User: The target is a DUF1893 domain-containing protein from Bacillota.

Target sequence: MHLKGAVTLTDILEYAKEQLHNNNFSIVIVGENDVYTSTKHGVAPLLEILDGGNDVIKNSFVADKVVGKAAALLMVKGGVKEVYADIISSHALDVFEKYKIKTYYGNLVEYIINRDKTGMCPMEKAVIEVDEPNTAYDVLKKKIAEMRKGGH

Starting minibinder: QKPPSKKQFEKVYAEAIEKFLPIYKSGALSDEELAAASREFFLERFGNPKSADAATRVLLRSLRRQ

Backbone model:
Amino acid sequence: MHLKGAVTLTDILEYAKEQLHNNNFSIVIVGENDVYTSTKHGVAPLLEILDGGNDVIKNSFVADKVVGKAAALLMVKGGVKEVYADIISSHALDVFEKYKIKTYYGNLVEYIINRDKTGMCPMEKAVIEVDEPNTAYDVLKKKIAEMRKGGH
Amino acid sequence: QKPPSKKQFEKVYAEAIEKFLPIYKSGALSDEELAAASREFFLERFGNPKSADAATRVLLRSLRRQ
Repeated sequence: MHLKGAVTLTDILEYAKEQLHNNNFSIVIVGENDVYTSTKHGVAPLLEILDGGNDVIKNSFVADKVVGKAAALLMVKGGVKEVYADIISSHALDVFEKYKIKTYYGNLVEYIINRDKTGMCPMEKAVIEVDEPNTAYDVLKKKIAEMRKGGH
Repeated sequence: QKPPSKKQFEKVYAEAIEKFLPIYKSGALSDEELAAASREFFLERFGNPKSADAATRVLLRSLRRQ
């Protein structure tokens, strides 16, 4: 289920959203026993958590500024419970609906574009035909490794 | 400094509701006084000013729905 606009968030998810905005974080993850915050853009925070074996995403409440399909699949892999996004792509909503993640958002867009506005975000391109979270993780890790080698 | 986890937030927030809901219903405090008291309550328990501010806004919004 995904909801827009004036729908009341749970108090814990509303708290995550307040932390996101008041601290200008890009992502806030309120986990059962721990919290994770970051100002880093893109999927790097989620990959960092998953690589480290940190289970903070499991049964968590996530507030995030921009959620595309890549981020959605990684959140599902981590076991997220509920998500609020300032901006969400239609592909990300489809992921959350498939995996039955309760989702709230401010604005819906068709695609997450790259930072220079010339086209679709490279991470989104990498997972456009991927619908399984473990596969998405492998694809995104390989994509980032390729970009680090080339763009150093 | 870290924001509270779910367990930490839920415990403290439940205590806040128990304390401040009757005060809100009684009208004993102005809106400004209630906000200040609530903020002090969360600051004492979370230690983080921005976490206290966030929790206060959530609490006041919830009380107004009652």

Expert: All structures and binding changes here come from computational prediction, not measurement.

User: The first candidate has glutamate in place of binder Ser62, which grazes target Asp11. How does its affinity compare with the starting design's?

Expert: It is predicted to fall short, so the start remains the incumbent. Glu62 sits near Asp11, and the like charges probably repel.

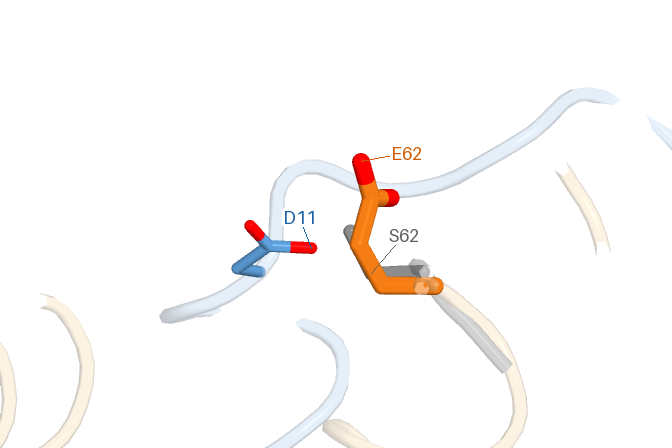
Glutamate replacing Ser62 near Asp11, with old side chains gray, new ones orange and target residues blue. Each close-up shows one of several predicted models, with close polar atoms joined by dashes; some don't hold up in repeat predictions, and the text doesn't count them.

User: Try asparagine in place of Ser5, arginine for Lys6, aspartate for Val58 and glycine for Arg65. The originals touch the target's Gly31–Asp34 loop, Phe61, Asp11, Glu14 and Tyr15. Describe the binding.

Expert: Far weaker, by prediction, with no reliable pose. Aspartate beside target Asp11 and Glu14 is a plausible but unisolated cause.

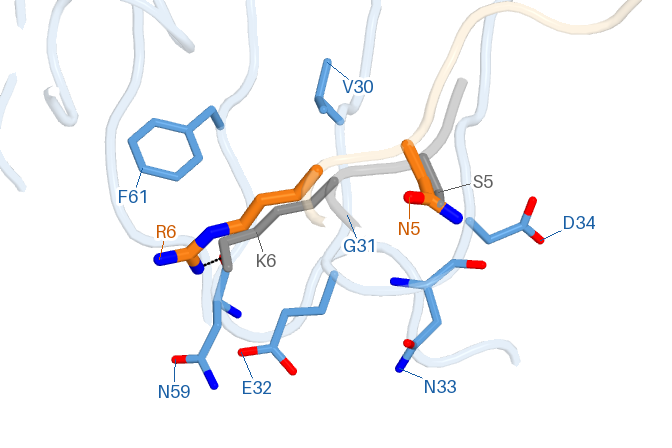
Arg6 and Asn5 with target Gly31–Asp34 and Phe61.

User: Would glutamine in place of Arg65, which pairs with target Glu14, be a gain or a loss?

Expert: Neither, as modelled, so the incumbent stays. The salt bridge disappears, suggesting it contributes little.

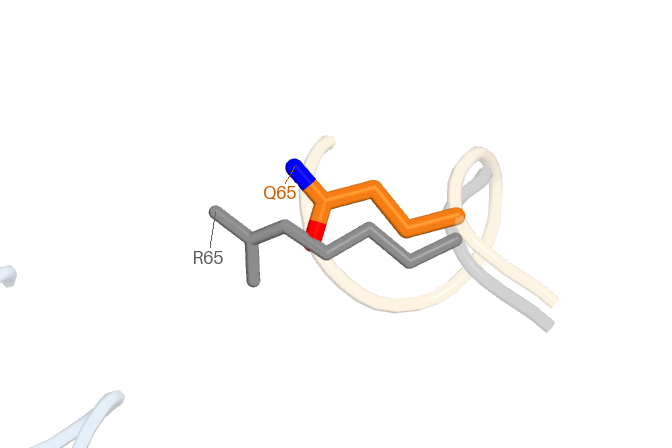
Glutamine replacing Arg65, with the old binder overlaid on the new pose.

User: Is alanine in place of Lys2 worse? That loop lysine pairs with target Asp34 and rests against Val35.

Expert: Yes, predicted to be worse. Alanine keeps neither contact, which probably loosens the binder's N-terminal loop.

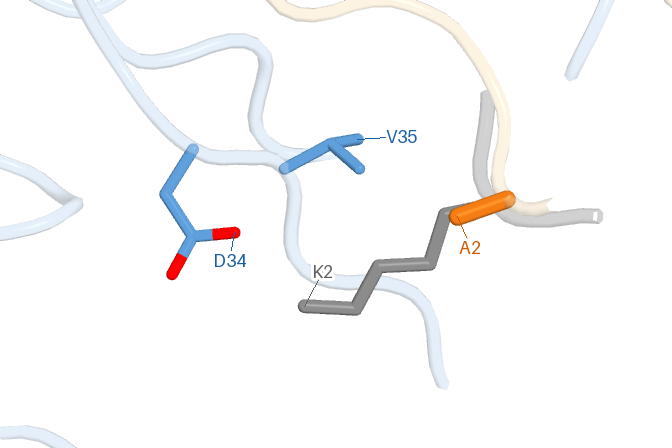
Alanine replacing Lys2 near target Asp34 and Val35.

User: Take glutamine in place of Lys6, leucine for Tyr13, glutamate for Arg57 and proline for Arg61. Lys6 pairs with target Glu32, Tyr13 hydrogen-bonds to Asp11, and both arginines pair with Glu18. Gain, loss or neutral?

Expert: A predicted loss. Gln6 adds hydrogen bonds to the target backbone, but Leu13 loses its bond, Glu57 faces like-charged Glu18, and Pro61 makes no lasting contact. The blame cannot be apportioned.

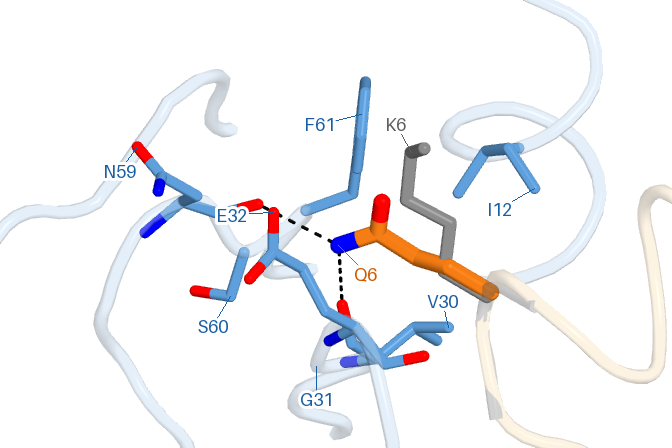
Glutamine replacing Lys6 among target Ile12, Val30, Asn59 and Phe61.

User: What is the impact of tryptophan in place of Ala54, which nestles against target Tyr15, Glu18 and Gln19?

Expert: Strongly negative, most likely: no dependable complex is predicted. The ring is probably too bulky to fit between the binder's third helix and the target.

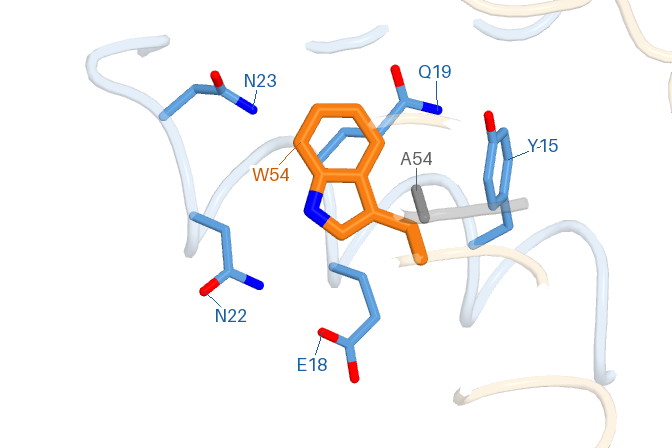
Tryptophan replacing Ala54 beside target Tyr15, Glu18 and Gln19.

User: How does methionine in place of Lys6 compare? This first-helix lysine touches target Phe61, pairs with Glu32 and bonds backbone to backbone with Gly31.

Expert: It is predicted to outperform the incumbent, and replaces it. Methionine gives up the salt bridge, keeps the other contacts and adds target Ile12. This partly hydrophobic site seems to prefer a nonpolar side chain.

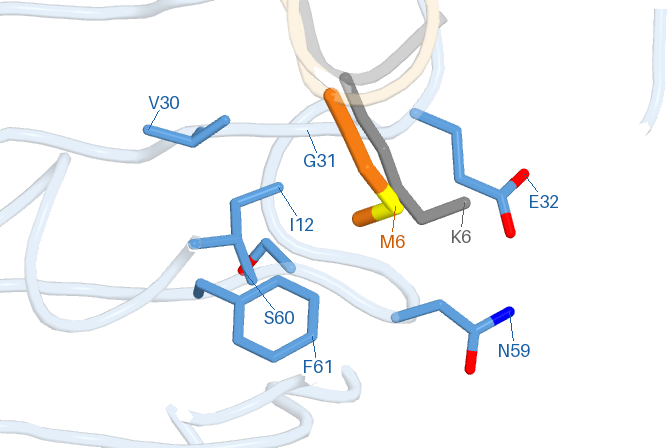
Methionine replacing Lys6 near target Ile12, Glu32 and Phe61.

User: Describe binding with tryptophan in place of that Met6, leucine for Glu10, glutamate for Leu43 and serine for Ala54. Glu10 touches target Val7, Ala54 touches Tyr15 and Gln19, and Leu43 has no target partner.

Expert: The prediction is tighter binding, and all four carry forward. Trp6 adds target Val30 and a hydrogen bond to Asn59's backbone. Leu10 reaches Ile12, Ser54 hydrogen-bonds to Gln19 and Asn22, and Glu43 makes no contact. Fuller packing and new polar bonds may both help, though no substitution is isolated.

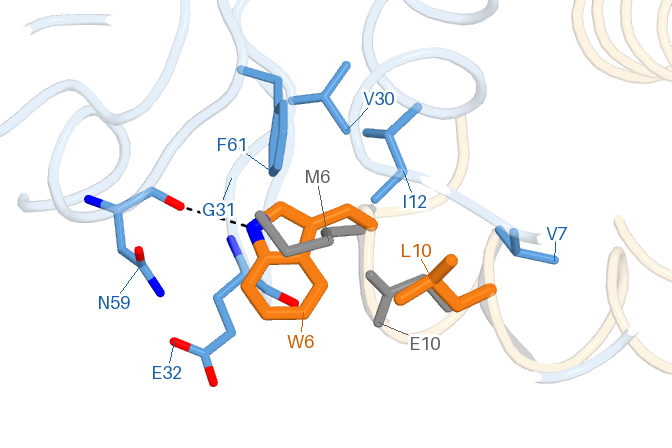
Trp6 and Leu10 with target Val7, Ile12, Val30 and Phe61.

User: Consider glycine in place of Lys2, tryptophan for Ser51, lysine for Arg61 and isoleucine for Arg65. Ser51 hydrogen-bonds to target Gln19; the others pair with Asp34, Asp11, Glu14 and Glu18. Gain or loss?

Expert: A large predicted loss. Of those salt bridges, only one from position 61 to Glu14 survives. Trp51 leans on Gln19 without bonding, and binder Ser54 loses contacts, perhaps through crowding.

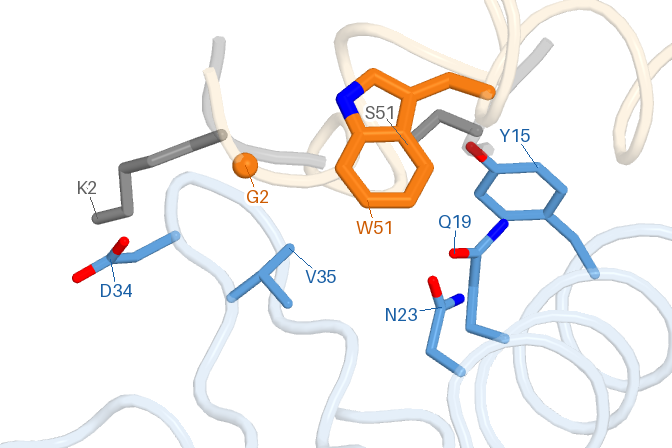
Trp51 and Gly2 with target Gln19, Asp34 and Val35.

User: Is glutamate in place of binder Lys19, which has no target partner, worse?

Expert: No, they are predicted to be comparable, and the incumbent stays. Glutamate makes no contact either, so the charge seems unimportant.

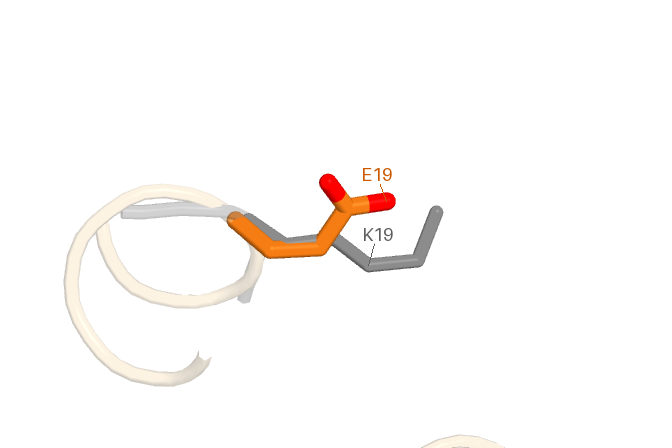
Glutamate replacing binder Lys19, with no target residue nearby.

User: Label asparagine in place of Tyr13, which lies against target Val7 and Asp11 and hydrogen-bonds to the latter.

Expert: Loss, as computed. Asparagine keeps a hydrogen bond to Asp11 but not the packing, so the ring's surface probably matters.

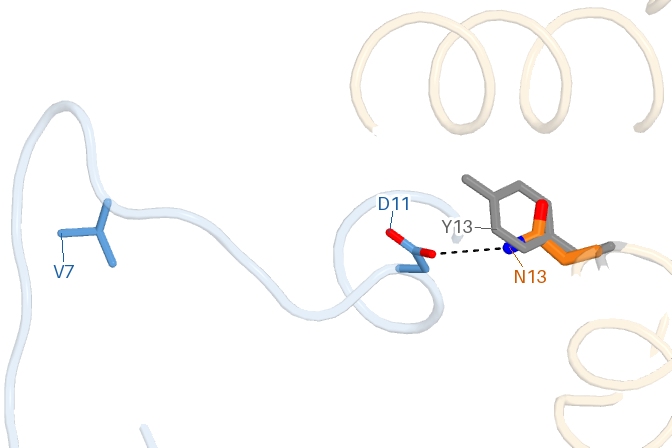
Asparagine replacing Tyr13 near target Val7 and Asp11.

User: How would you describe aspartate in place of Ala14, which just brushes target Val7?

Expert: Its predicted impact is negligible, leaving the incumbent. Asp14 makes no lasting contact, consistent with a peripheral position.

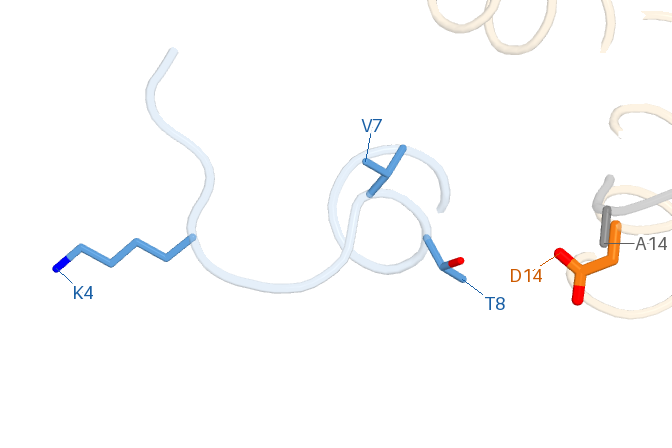
Aspartate replacing Ala14 near target Lys4, Val7 and Thr8.

User: Compare proline in place of Ala14, glutamine for Lys50, leucine for Asp53 and glycine for Arg61. Besides Ala14's brush with target Val7, Lys50 and Asp53 bond to Asn22, and Arg61 pairs with Glu14 and Glu18.

Expert: Predicted affinity closely matches the incumbent, which stays. Gln50 and Leu53 only skim the target, Pro14 and Gly61 make no lasting contact, and Tyr13 loses its hydrogen bond. The contacts don't explain this tolerance, but those bonds appear dispensable here.

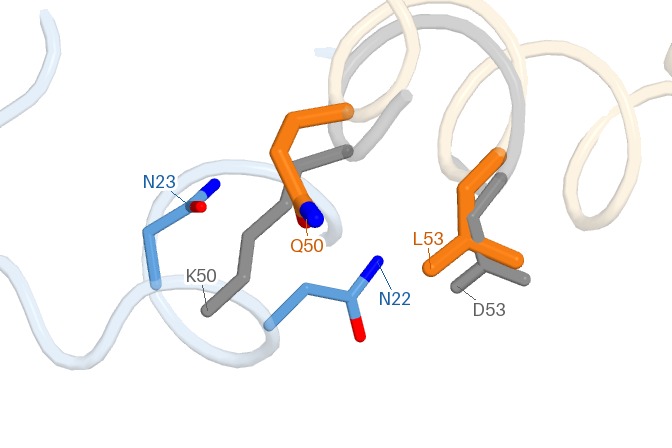
Gln50 and Leu53 beside target Asn22 and Asn23.

User: Describe binding with glutamine in place of Ala14, threonine for Lys50, tyrosine for Arg57 and glutamine for Val58. The first two touch target Val7 and Asn22, Arg57 touches Glu18, and Val58 sits against Asp11, Glu14 and Tyr15.

Expert: It is expected to be much weaker, with no trustworthy pose. Positions 14 and 50 have tolerated change, so suspicion falls on 57 and 58. Both candidates making Val58 polar lose their pose, though neither isolates it.

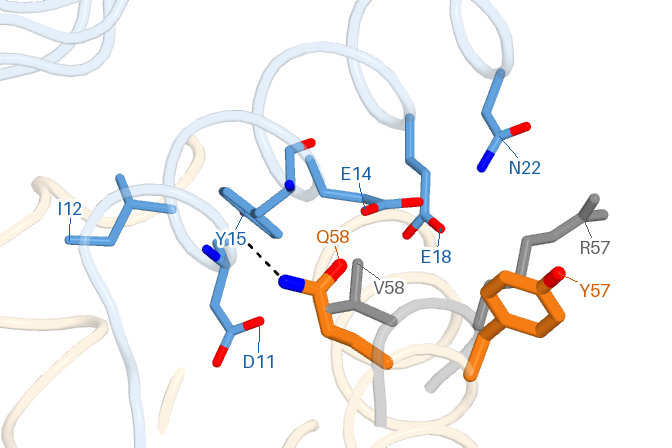
Gln58 and Tyr57 with target Asp11, Glu14, Tyr15 and Glu18.

User: Would leucine in place of Trp6, glutamine for Lys7, and leucines for Arg61 and Gln66 be a gain or a loss? Trp6 fills the site by target Val30 and Phe61, Lys7 pairs with Glu32, Arg61 with Glu14 and Glu18, and Gln66 has no partner.

Expert: A large loss, in the prediction. Leu6 reaches neither Val30 nor Asn59, the salt bridges from 7 and 61 vanish, and Leu66 stays unengaged. Since an earlier candidate tolerates losing Arg61, positions 6 and 7 are the likelier causes.

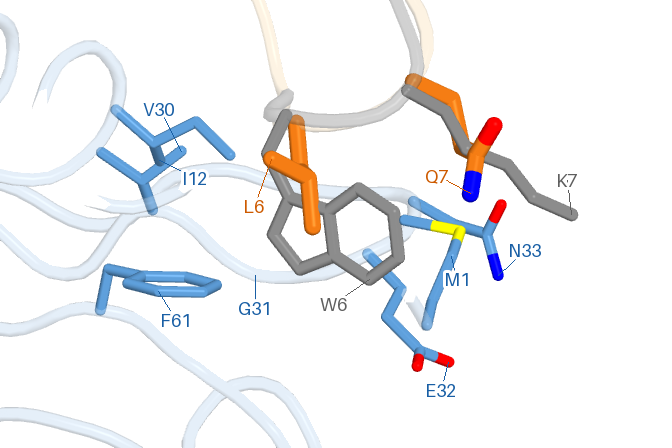
Leu6 and Gln7 with target Ile12, Val30, Glu32 and Phe61.

User: Take arginine in place of Ala14, glutamates for Lys19 and Ala35, and aspartate for Asn48. Only Ala14 even grazes the target, at Val7. Is this worse?

Expert: No, it is predicted to be better and becomes the incumbent. None of the new residues holds a target contact, so the contacts leave this gain unexplained.

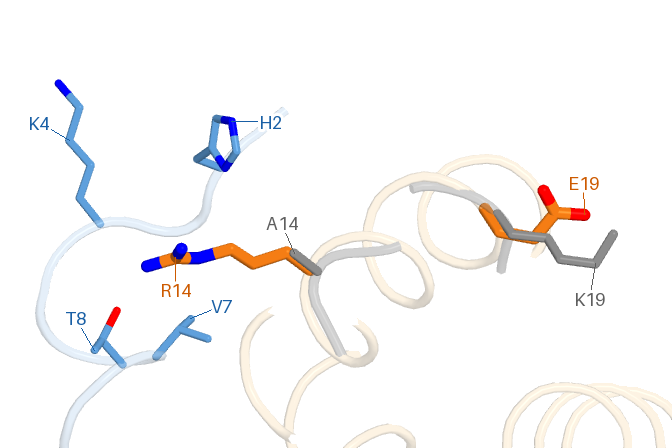
Binder Arg14 and Glu19, with target His2, Lys4, Val7 and Thr8.

User: Label isoleucine in place of Tyr13, which still touches target Val7 and hydrogen-bonds to Asp11.

Expert: A large predicted loss, so the incumbent stays. Isoleucine keeps Val7 but loses Asp11 entirely, and binder Phe9 leaves target Ile12. Tyrosine's long ring probably suits this spot by spanning both Val7 and Asp11.

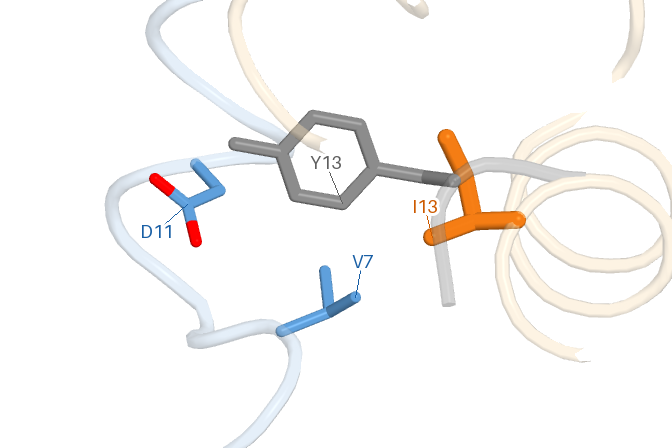
Isoleucine replacing Tyr13 near target Val7 and Asp11.

User: Which design is best overall, and what does this target want?

Expert: The best carries Trp6, Leu10, Arg14, Glu19, Glu35, Glu43, Ser54 and Asp48, and is predicted to bind far better than the start.

Final sequence: QKPPSWKQFLKVYREAIEEFLPIYKSGALSDEELEAASREFFEERFGDPKSADSATRVLLRSLRRQ

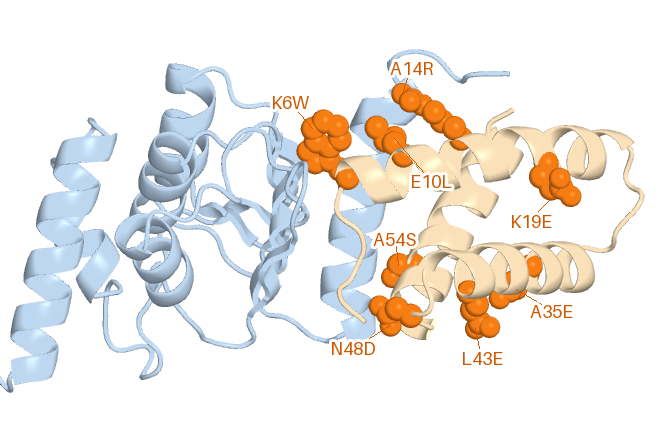
The final complex, with the target pale blue, the binder pale orange and substituted side chains as orange spheres.

The predictions favor a large, mostly nonpolar residue at binder position 6, against target Ile12, Val30 and Phe61, with Phe9 and Leu10 also covering Ile12. They favor tyrosine at 13, across target Val7 and Asp11, and lysine at 2 for target Asp34. Along the target helix, they favor a small residue at 54 and, less certainly, Val58 against Tyr15 and Ser51 bonding to Gln19.

Binder arginines 57, 61 and 65 complement that helix's acidic face, although 61 and 65 each appear expendable. Positions 14 and 19 are tolerant. The predictions disfavor bulk at 54, asparagine or isoleucine at 13, and added negative charge facing target Asp11, and probably Glu14 and Glu18 too.